# Minibinder variants against a Pseudomonadota stability determinant

The target was a stability determinant from Pseudomonadota, possibly a single domain of that protein.

Target sequence: MQIIWRQRARMSLAKIIRYISNEDPKAAQAILERLQSAILPVADHPYLYRPGRVPGTRELVAHPNYVLVYRVTLERIEVVNVIHARQEYPSF

Starting binder sequence: SLKELYGQILVEVAKILMPKDPKARKTFIKLIKNGKFEEAKKYVEKKHPEQKKDVKLIVFFLKRLMQ

Structure prediction before any mutation:
Amino acid sequence: MQIIWRQRARMSLAKIIRYISNEDPKAAQAILERLQSAILPVADHPYLYRPGRVPGTRELVAHPNYVLVYRVTLERIEVVNVIHARQEYPSF
Amino acid sequence: SLKELYGQILVEVAKILMPKDPKARKTFIKLIKNGKFEEAKKYVEKKHPEQKKDVKLIVFFLKRLMQ
């Protein structure tokens, strides 16, 4: 099953990368790689992780500080957001 | 793919660095994609001197990411 990163998730990643790179660019690369590696198993196990707070989504705690919000369509896995692990996010 | 994601992150980072200058973003993206990291840094430092610190760190990150 193909994995795509929707625009909001990519924007969230870029903001996280800018924030972390201000302190340590190597850490920013490691975070990005960890988040990407964390979603890969979902291609084979789409429903492995808990249903998300937004209906139709699931949440994967990919890092102690970061949660991937994703959807399962008929054709692919769509990462729709990246949020801080303790952040409340708005309804869609 | 991972390579496609890295390219998409490059576009978003360029928007964060230069939100009001689409021409400079396009030039920056082209230079990074062609592996011209030092040129990309110097280009942004000239066009947007206020971004000098941020672009230095971001280009260092992109160099590691794109290689």
């Amino acid at each position: 099953m193909q994995i795509i990163w929707r625009q909001r998730a990519r924007m969230s990643l870029a903001k996280i990368i800018r924030y972390i790179s201000n302190e340590d660019p190597k850490a920013a690369q490691a975070i990005l790689e960890r988040l990407q590696s964390a979603i890969l198993p979902v291609a084979d196990h789409p429903y492995l992780y808990r249903p998300g707070r937004v209906p139709g989504t699931r949440e994967l705690v990919a890092h102690p500080n970061y949660v991937l919000v994703y959807r399962v369509t008929l054709e692919r896995i769509e990462v729709v957001n990246v949020i801080h692990a303790r952040q409340e996010y708005p309804s869609f | 793919s991972l390579k496609e994601l890295y390219g998409q992150i490059l576009v978003e980072v360029a928007k964060i660095l230069m939100p009001k200058d689409p021409k400079a973003r396009k030039t920056f993206i082209k230079l990074i994609k062609n592996g011209k990291f030092e040129e990309a840094k110097k280009y942004v430092e000239k066009k947007h001197p206020e971004q000098k610190k941020d672009v230095k760190l971001i280009v260092f990150f992109l160099k590691r990411l794109m290689q």

All structures and binding effects described here came from computation, and none was measured.

## 1. E12L and V13I

Predicted engagement of the target by the variant carrying E12L and V13I waned. Both mutations lay in binder helix 1, where one replaced an acidic side chain with a hydrophobic one and the other enlarged a valine. Neither this variant nor the starting binder could be placed reliably on the target, so contacts offered no explanation. The starting sequence remained the working design.

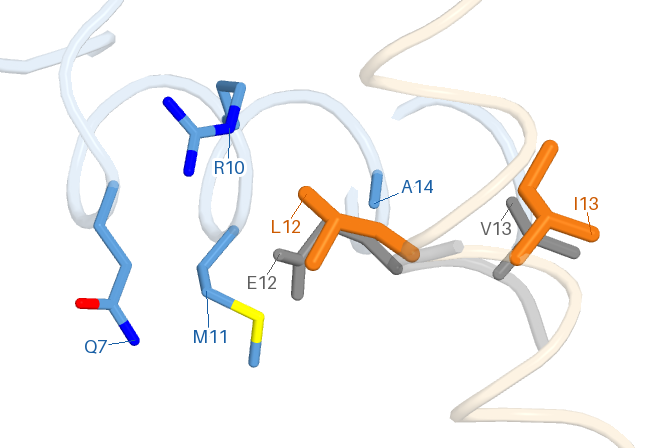
Binder mutations E12L and V13I near target Q7, R10, M11 and A14, with old side chains in gray, new ones in orange and target residues in blue. These views use one predicted model apiece and draw its polar contacts as dashes; only those that persist from model to model count as bonds in the text.

## 2. L57G

Given L57G, modelled binding to the target rose sharply. With leucine at this helix 4 position, the binder had lacked a dependable placement. With glycine it took up a defined one, in which residue 57 just grazed target S21 and P25.

Glycine has no side chain to offer, so the gain probably came from removing an obstruction and letting helix 4 lie close against the target helix. The L57G variant became the working design.

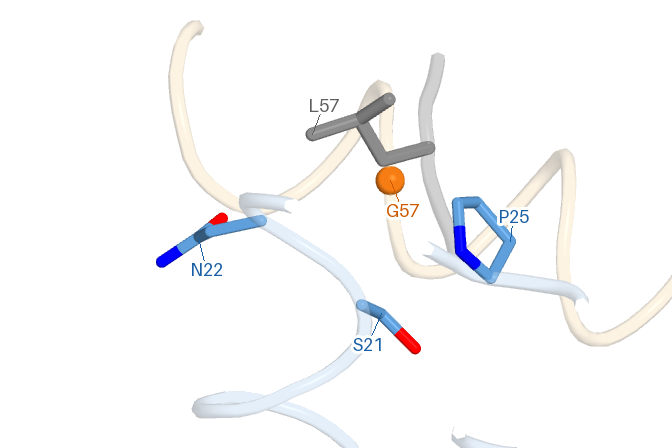
Binder mutation L57G with target S21, N22 and P25.

## 3. G57T and R64T

There was reason to expect that G57T and R64T together made binding much weaker. In binder helix 4, T57 pressed against target S21 and N22, where glycine had left room. Binder R64 had rested on target K26 and hydrogen-bonded to Q29, whereas the shorter T64 only lay against Q29.

Elsewhere, binder D54 lost its packing with target R18 and its hydrogen bond to N22, and binder F61 parted from target L32. These wider losses suggested that the helix had shifted, although the two mutations' effects could not be separated. Neither was kept.

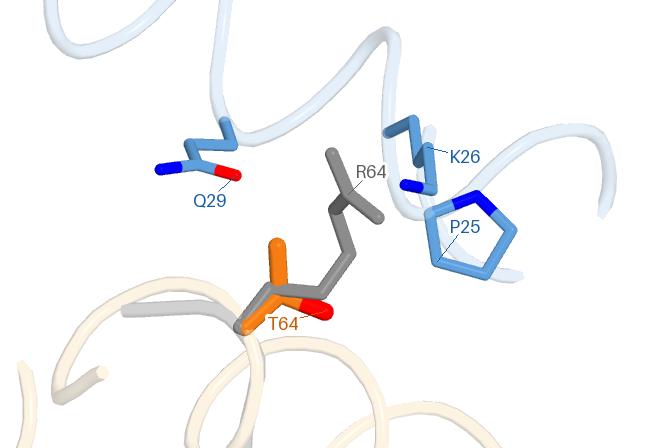
Binder mutation R64T with target P25, K26 and Q29.

## 4. I58T and R64L

With I58T and R64L swapped in, the design ended up a much weaker predicted binder. In helix 4, binder I58 had leaned on target R18, while the smaller, more polar threonine only brushed R18, S21 and N22. Binder L64 met target P25 and K26 and made a backbone hydrogen bond with Q29, but lacked arginine's polar tip.

Binder V13 lost target A14, and extra packing by binder D54 and F61 did not rescue the variant. Poorer cover for the aliphatic stem of target R18 and the removal of the binder's arginine were both plausible causes. The working design was unchanged.

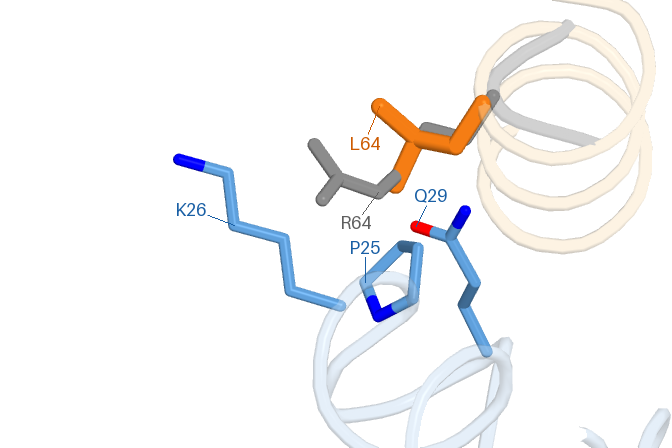
Binder mutation R64L beside target P25, K26 and Q29.

## 5. I16E and F61I

Computed engagement of the target by the I16E and F61I variant waned severely. In helix 1, binder I16 had nestled among target A14, K15 and R18, but glutamate reached only M11. In helix 4, the ring of binder F61 had spanned target I17, A28, Q29 and L32, whereas isoleucine met I17 and R18.

Binder D54 also stopped packing against target R18, and binder R64 lost its contact with target K26 and its hydrogen bond to Q29. Two largely nonpolar contact patches had been disturbed at once, and either could have contributed. Both mutations were dropped.

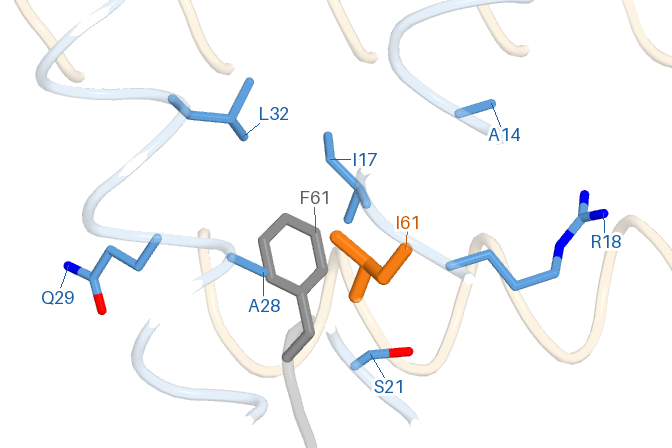
Binder mutation F61I among target residues including I17, R18, A28, Q29 and L32.

## 6. L2R and L65V

Predicted binding rose when the binder was given L2R and L65V. In helix 1, binder R2 lay against target Q36, as leucine had. In helix 4, shortening binder residue 65 moved its contact from target L32 to Q29.

Along helix 1, binder Y6 gained a hydrogen bond to target Q36, and binder I9 and E12 settled against target R10 and M11, respectively. The benefit may have come from better seating of that helix, though neither mutation could be credited individually. Both entered the working design.

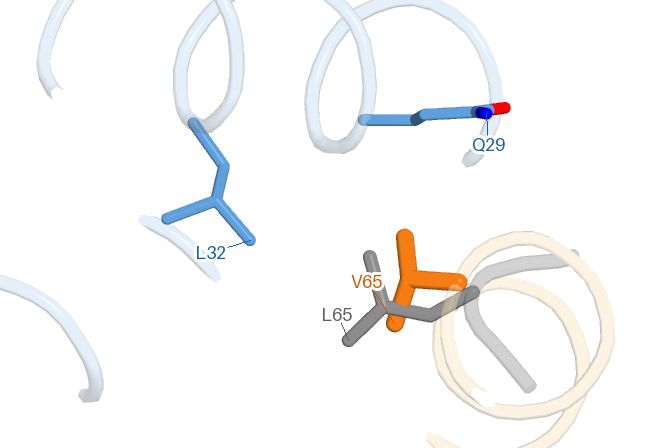
Binder mutation L65V with target Q29 and L32.

## 7. Y6R and V13L

There was reason to expect stronger binding from Y6R and V13L, both in helix 1. Binder Y6 had contacted target L32 and hydrogen-bonded to Q36, and arginine exchanged those interactions for a salt bridge with target E33. Binder L13 kept valine's contact with target A14 and extended to I17.

The new charge pair and the fuller hydrophobic contact were each a reasonable source of the gain, but they were not tested apart. Both mutations were carried forward.

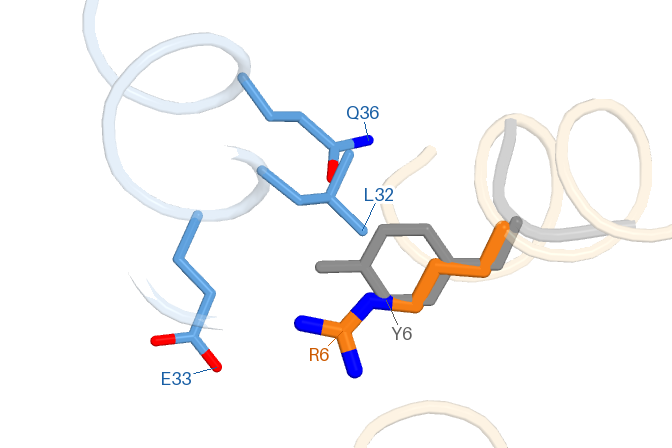
Binder mutation Y6R with target L32, E33 and Q36.

## 8. V65I

With V65I swapped in, the binder was predicted to bind much like the working design. Near the end of helix 4, isoleucine retained valine's contact with target Q29 and added one with L32. The extra nonpolar contact brought no evident benefit, suggesting that reaching target L32 from here mattered little. Binder V65 was retained.

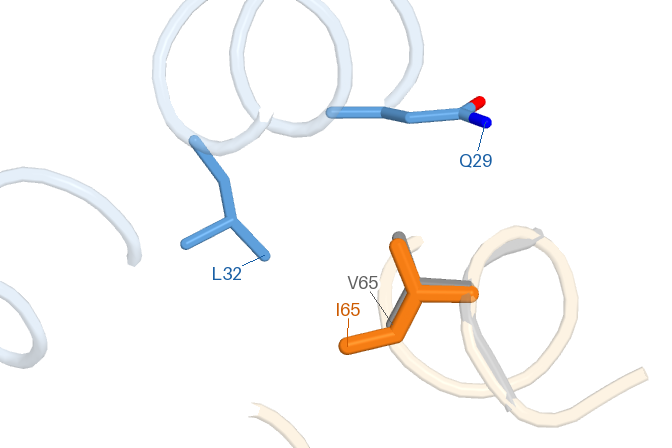
Binder mutation V65I beside target Q29 and L32.

## 9. R2Y

Modelled engagement of the target by the R2Y variant persisted essentially unchanged. At the start of helix 1, arginine had touched only target Q36, while the tyrosine ring covered L32, E33 and Q36. Binder L5 also reached target L32, but the salt bridge between binder R6 and target E33 disappeared. The added packing may have offset the lost charge pair, or neither may have counted for much. The working design kept R2.

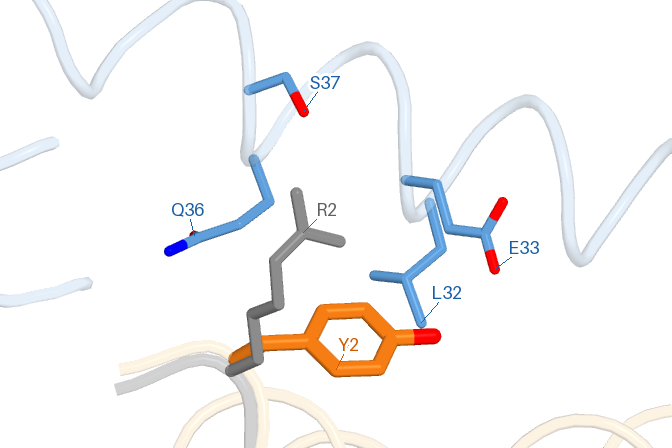
Binder mutation R2Y with target L32, E33, Q36 and S37.

## 10. G57I and R64Y

Given G57I and R64Y in helix 4, computed binding dropped steeply. Binder I57 put a branched side chain against target S21 and N22. Binder Y64 stayed against target K26 and Q29, with a backbone hydrogen bond to the latter, and removed the positive charge that arginine had held close to K26.

Neither that relief nor a new salt bridge from binder R2 to target E33 was enough. Binder L13 lost target I17, binder F61 lost target L32, and binder D54 lost its hydrogen bond to target N22. The last two losses echoed variant 3 and fitted crowding at position 57, although both variants had also replaced R64. The pair was discarded.

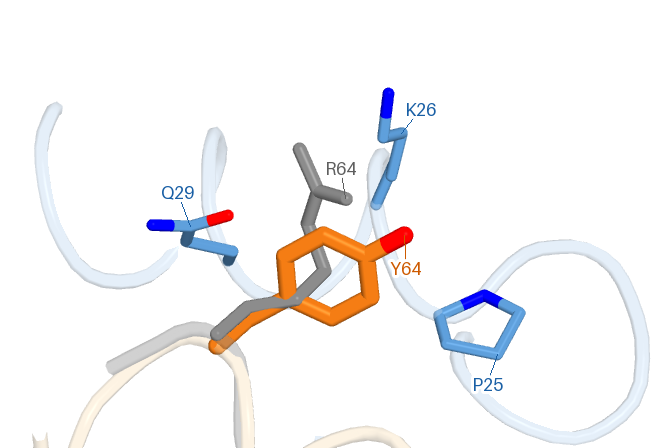
Binder mutation R64Y with target P25, K26 and Q29.

## 11. K53D

K53D was expected to make binding neither appreciably stronger nor weaker. Lysine and aspartate at this helix 4 position each only skimmed target N22. Tolerance of a full charge reversal suggested that the residue sat at the rim of the interface and contributed little. The mutation was not adopted.

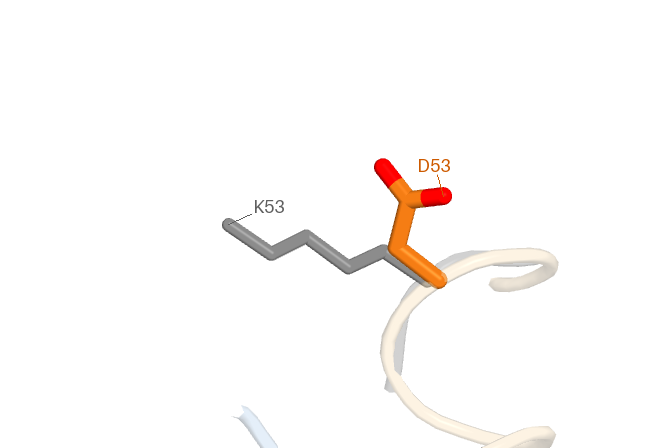
Binder mutation K53D, with no target residue near enough to be drawn.

## 12. Q8F and I58F

Swapping in Q8F and I58F left a far weaker binder in the prediction. In helix 1, binder F8 lay against target R10, as glutamine had. In helix 4, binder F58 kept the contact with target R18 and added S21.

The helix 1 contacts rearranged: binder L5 gained target R10 and L13, and binder I9 moved from target R10 to L32. Binder R6 lost its salt bridge to target E33, and binder E12 its hydrogen bond to target Q7. One or both bulky rings may have forced a poorer overall fit. Neither was kept.

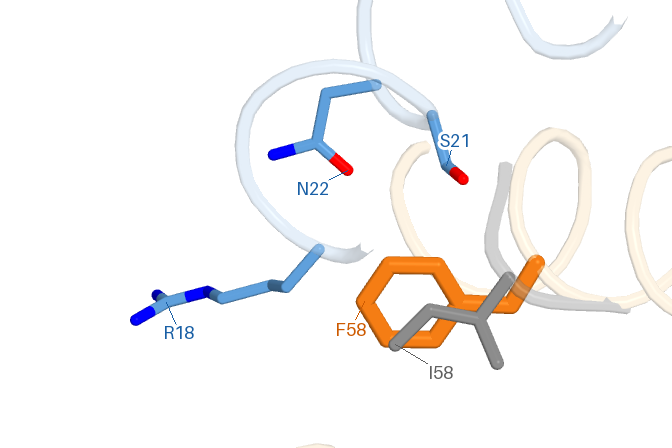
Binder mutation I58F with target R18, S21 and N22.

## 13. D54N

Predicted engagement of the target by the D54N variant held about steady. In helix 4, binder D54 had lain against target R18, formed a salt bridge with it and hydrogen-bonded to N22. Neutral asparagine preserved only the hydrogen bond, and binder I16 lost touch with target M11. The negative charge thus appeared dispensable, at least while the bond to target N22 remained. The working design kept D54.

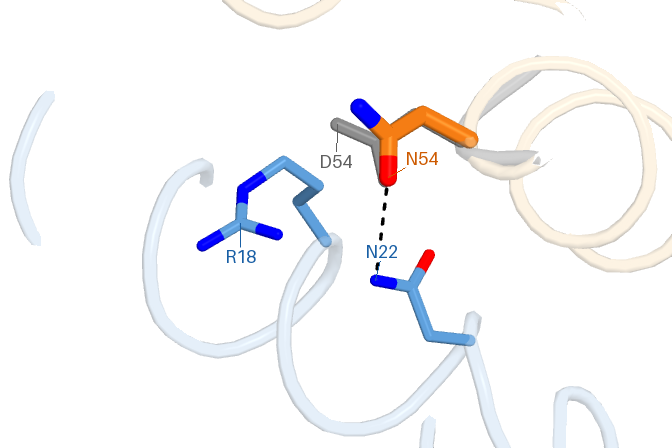
Binder mutation D54N with target R18 and N22.

## 14. I58L

Modelled binding, given I58L, stayed roughly level. Leucine rested on target R18 just as isoleucine had. Considered alongside the threonine and phenylalanine variants, this suggested that a medium aliphatic side chain suited this helix 4 position, though each of those variants had carried a second mutation. Binder I58 stayed in place.

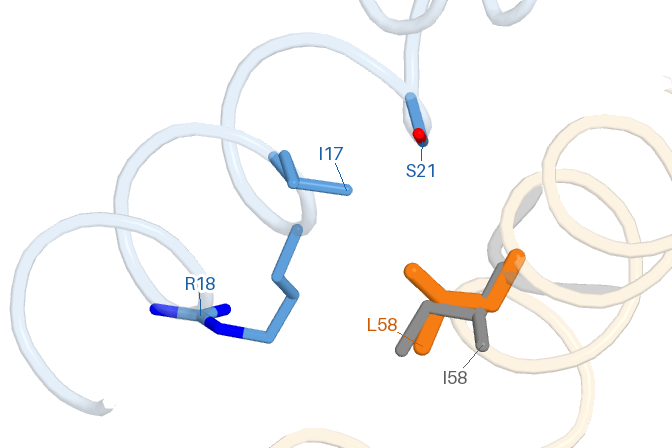
Binder mutation I58L with target I17, R18 and S21.

## 15. F61V

There was reason to expect that F61V left binding about as strong as before. From helix 4, valine kept the contacts with target I17, A28 and Q29 and traded L32 for P25. Binder R6 exchanged its salt bridge for a hydrogen bond to target Q36, and binder K53 gained packing and a hydrogen bond with target N22. Binder E12 lost its salt bridge to target R10, and binder I16 its contact with target M11.

An aromatic ring therefore seemed unnecessary here. That made I16E the likelier cause of the decline in variant 5, without proving it. The working design retained F61.

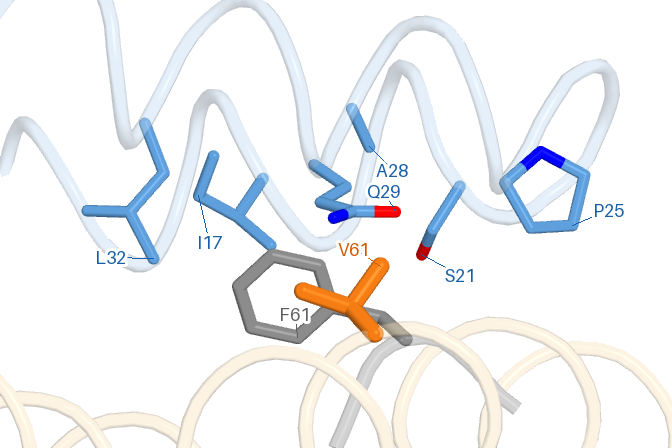
Binder mutation F61V among target I17, S21, P25, A28, Q29 and L32.

## 16. G57N and V65R

With G57N and V65R swapped into helix 4, the design ended up a weaker predicted binder. Binder N57 lay against target S21 and N22 and hydrogen-bonded to N22. Binder R65 left target Q29 for L32 and a hydrogen bond to Q36.

Meanwhile, the salt bridge from binder R6 to target E33 and the hydrogen bond from binder R64 to target Q29 were lost. The result again fitted a shortage of room at position 57, even for a hydrogen-bonding side chain, though V65R may have contributed. Neither mutation was carried forward.

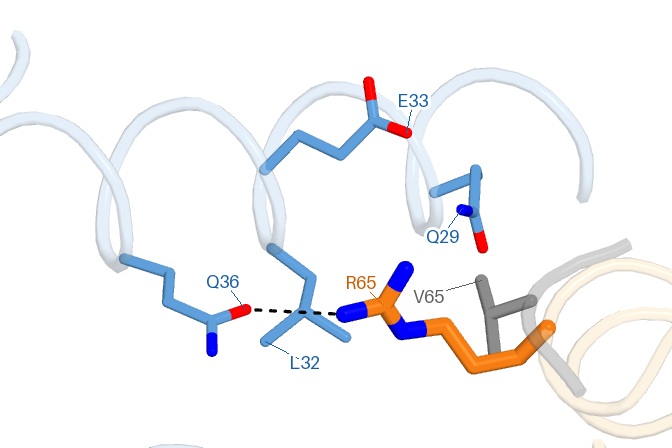
Binder mutation V65R with target Q29, L32, E33 and Q36.

## Final design

The best design overall was variant 7, which carried L2R, Y6R, V13L, L57G and L65V. It was predicted to bind far better than the starting binder, and its interface was modelled with confidence.

Final binder sequence: SRKELRGQILVELAKILMPKDPKARKTFIKLIKNGKFEEAKKYVEKKHPEQKKDVKGIVFFLKRVMQ

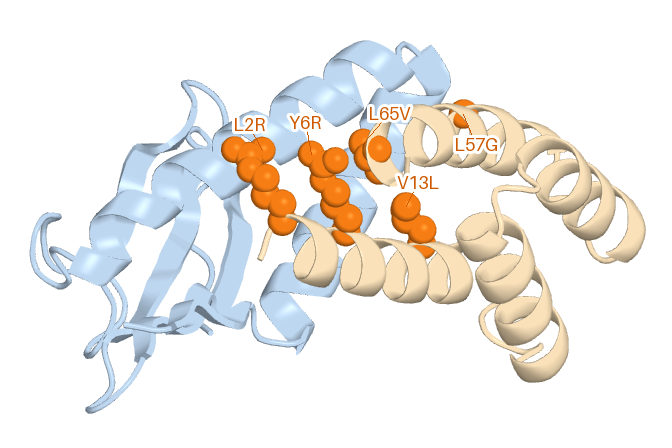
The final complex, with the target in pale blue, the binder in pale orange and the side chains that differ from the start as orange spheres.

## What the predictions favored

The predictions favored a binder that laid helices 1 and 4 against the target's helices, with glycine at position 57 opposite target S21 and P25. That was the only gain traced to a single mutation. Every design with a larger residue there fared worse than its glycine counterpart, although threonine, isoleucine and asparagine were tried only alongside other mutations.

The favored core was hydrophobic. Binder L13 and I16 covered the surface around target A14, isoleucine or leucine at binder position 58 lay along target R18, and phenylalanine or valine at binder position 61 covered target I17 and A28. Binder L5 and I9 extended the packing to target W5 and L13 but were never varied.

Polar residues bordered this core. Binder E12 engaged target Q7 and R10, binder R6 paired with target E33, aspartate or asparagine at binder position 54 bonded to target N22, and binder R64 bonded to target Q29. Each of the salt bridges could be lost without a clear predicted cost, and binder positions 2, 53 and 65 tolerated the single mutations tried.

Beyond bulk at position 57, the paired mutations argued tentatively against a negative charge at binder position 16, a small polar or large aromatic residue at 58, and replacement of R64. Extra contacts alone did not reliably improve predicted binding, and room for helix 4 to sit close to the target appeared to matter more.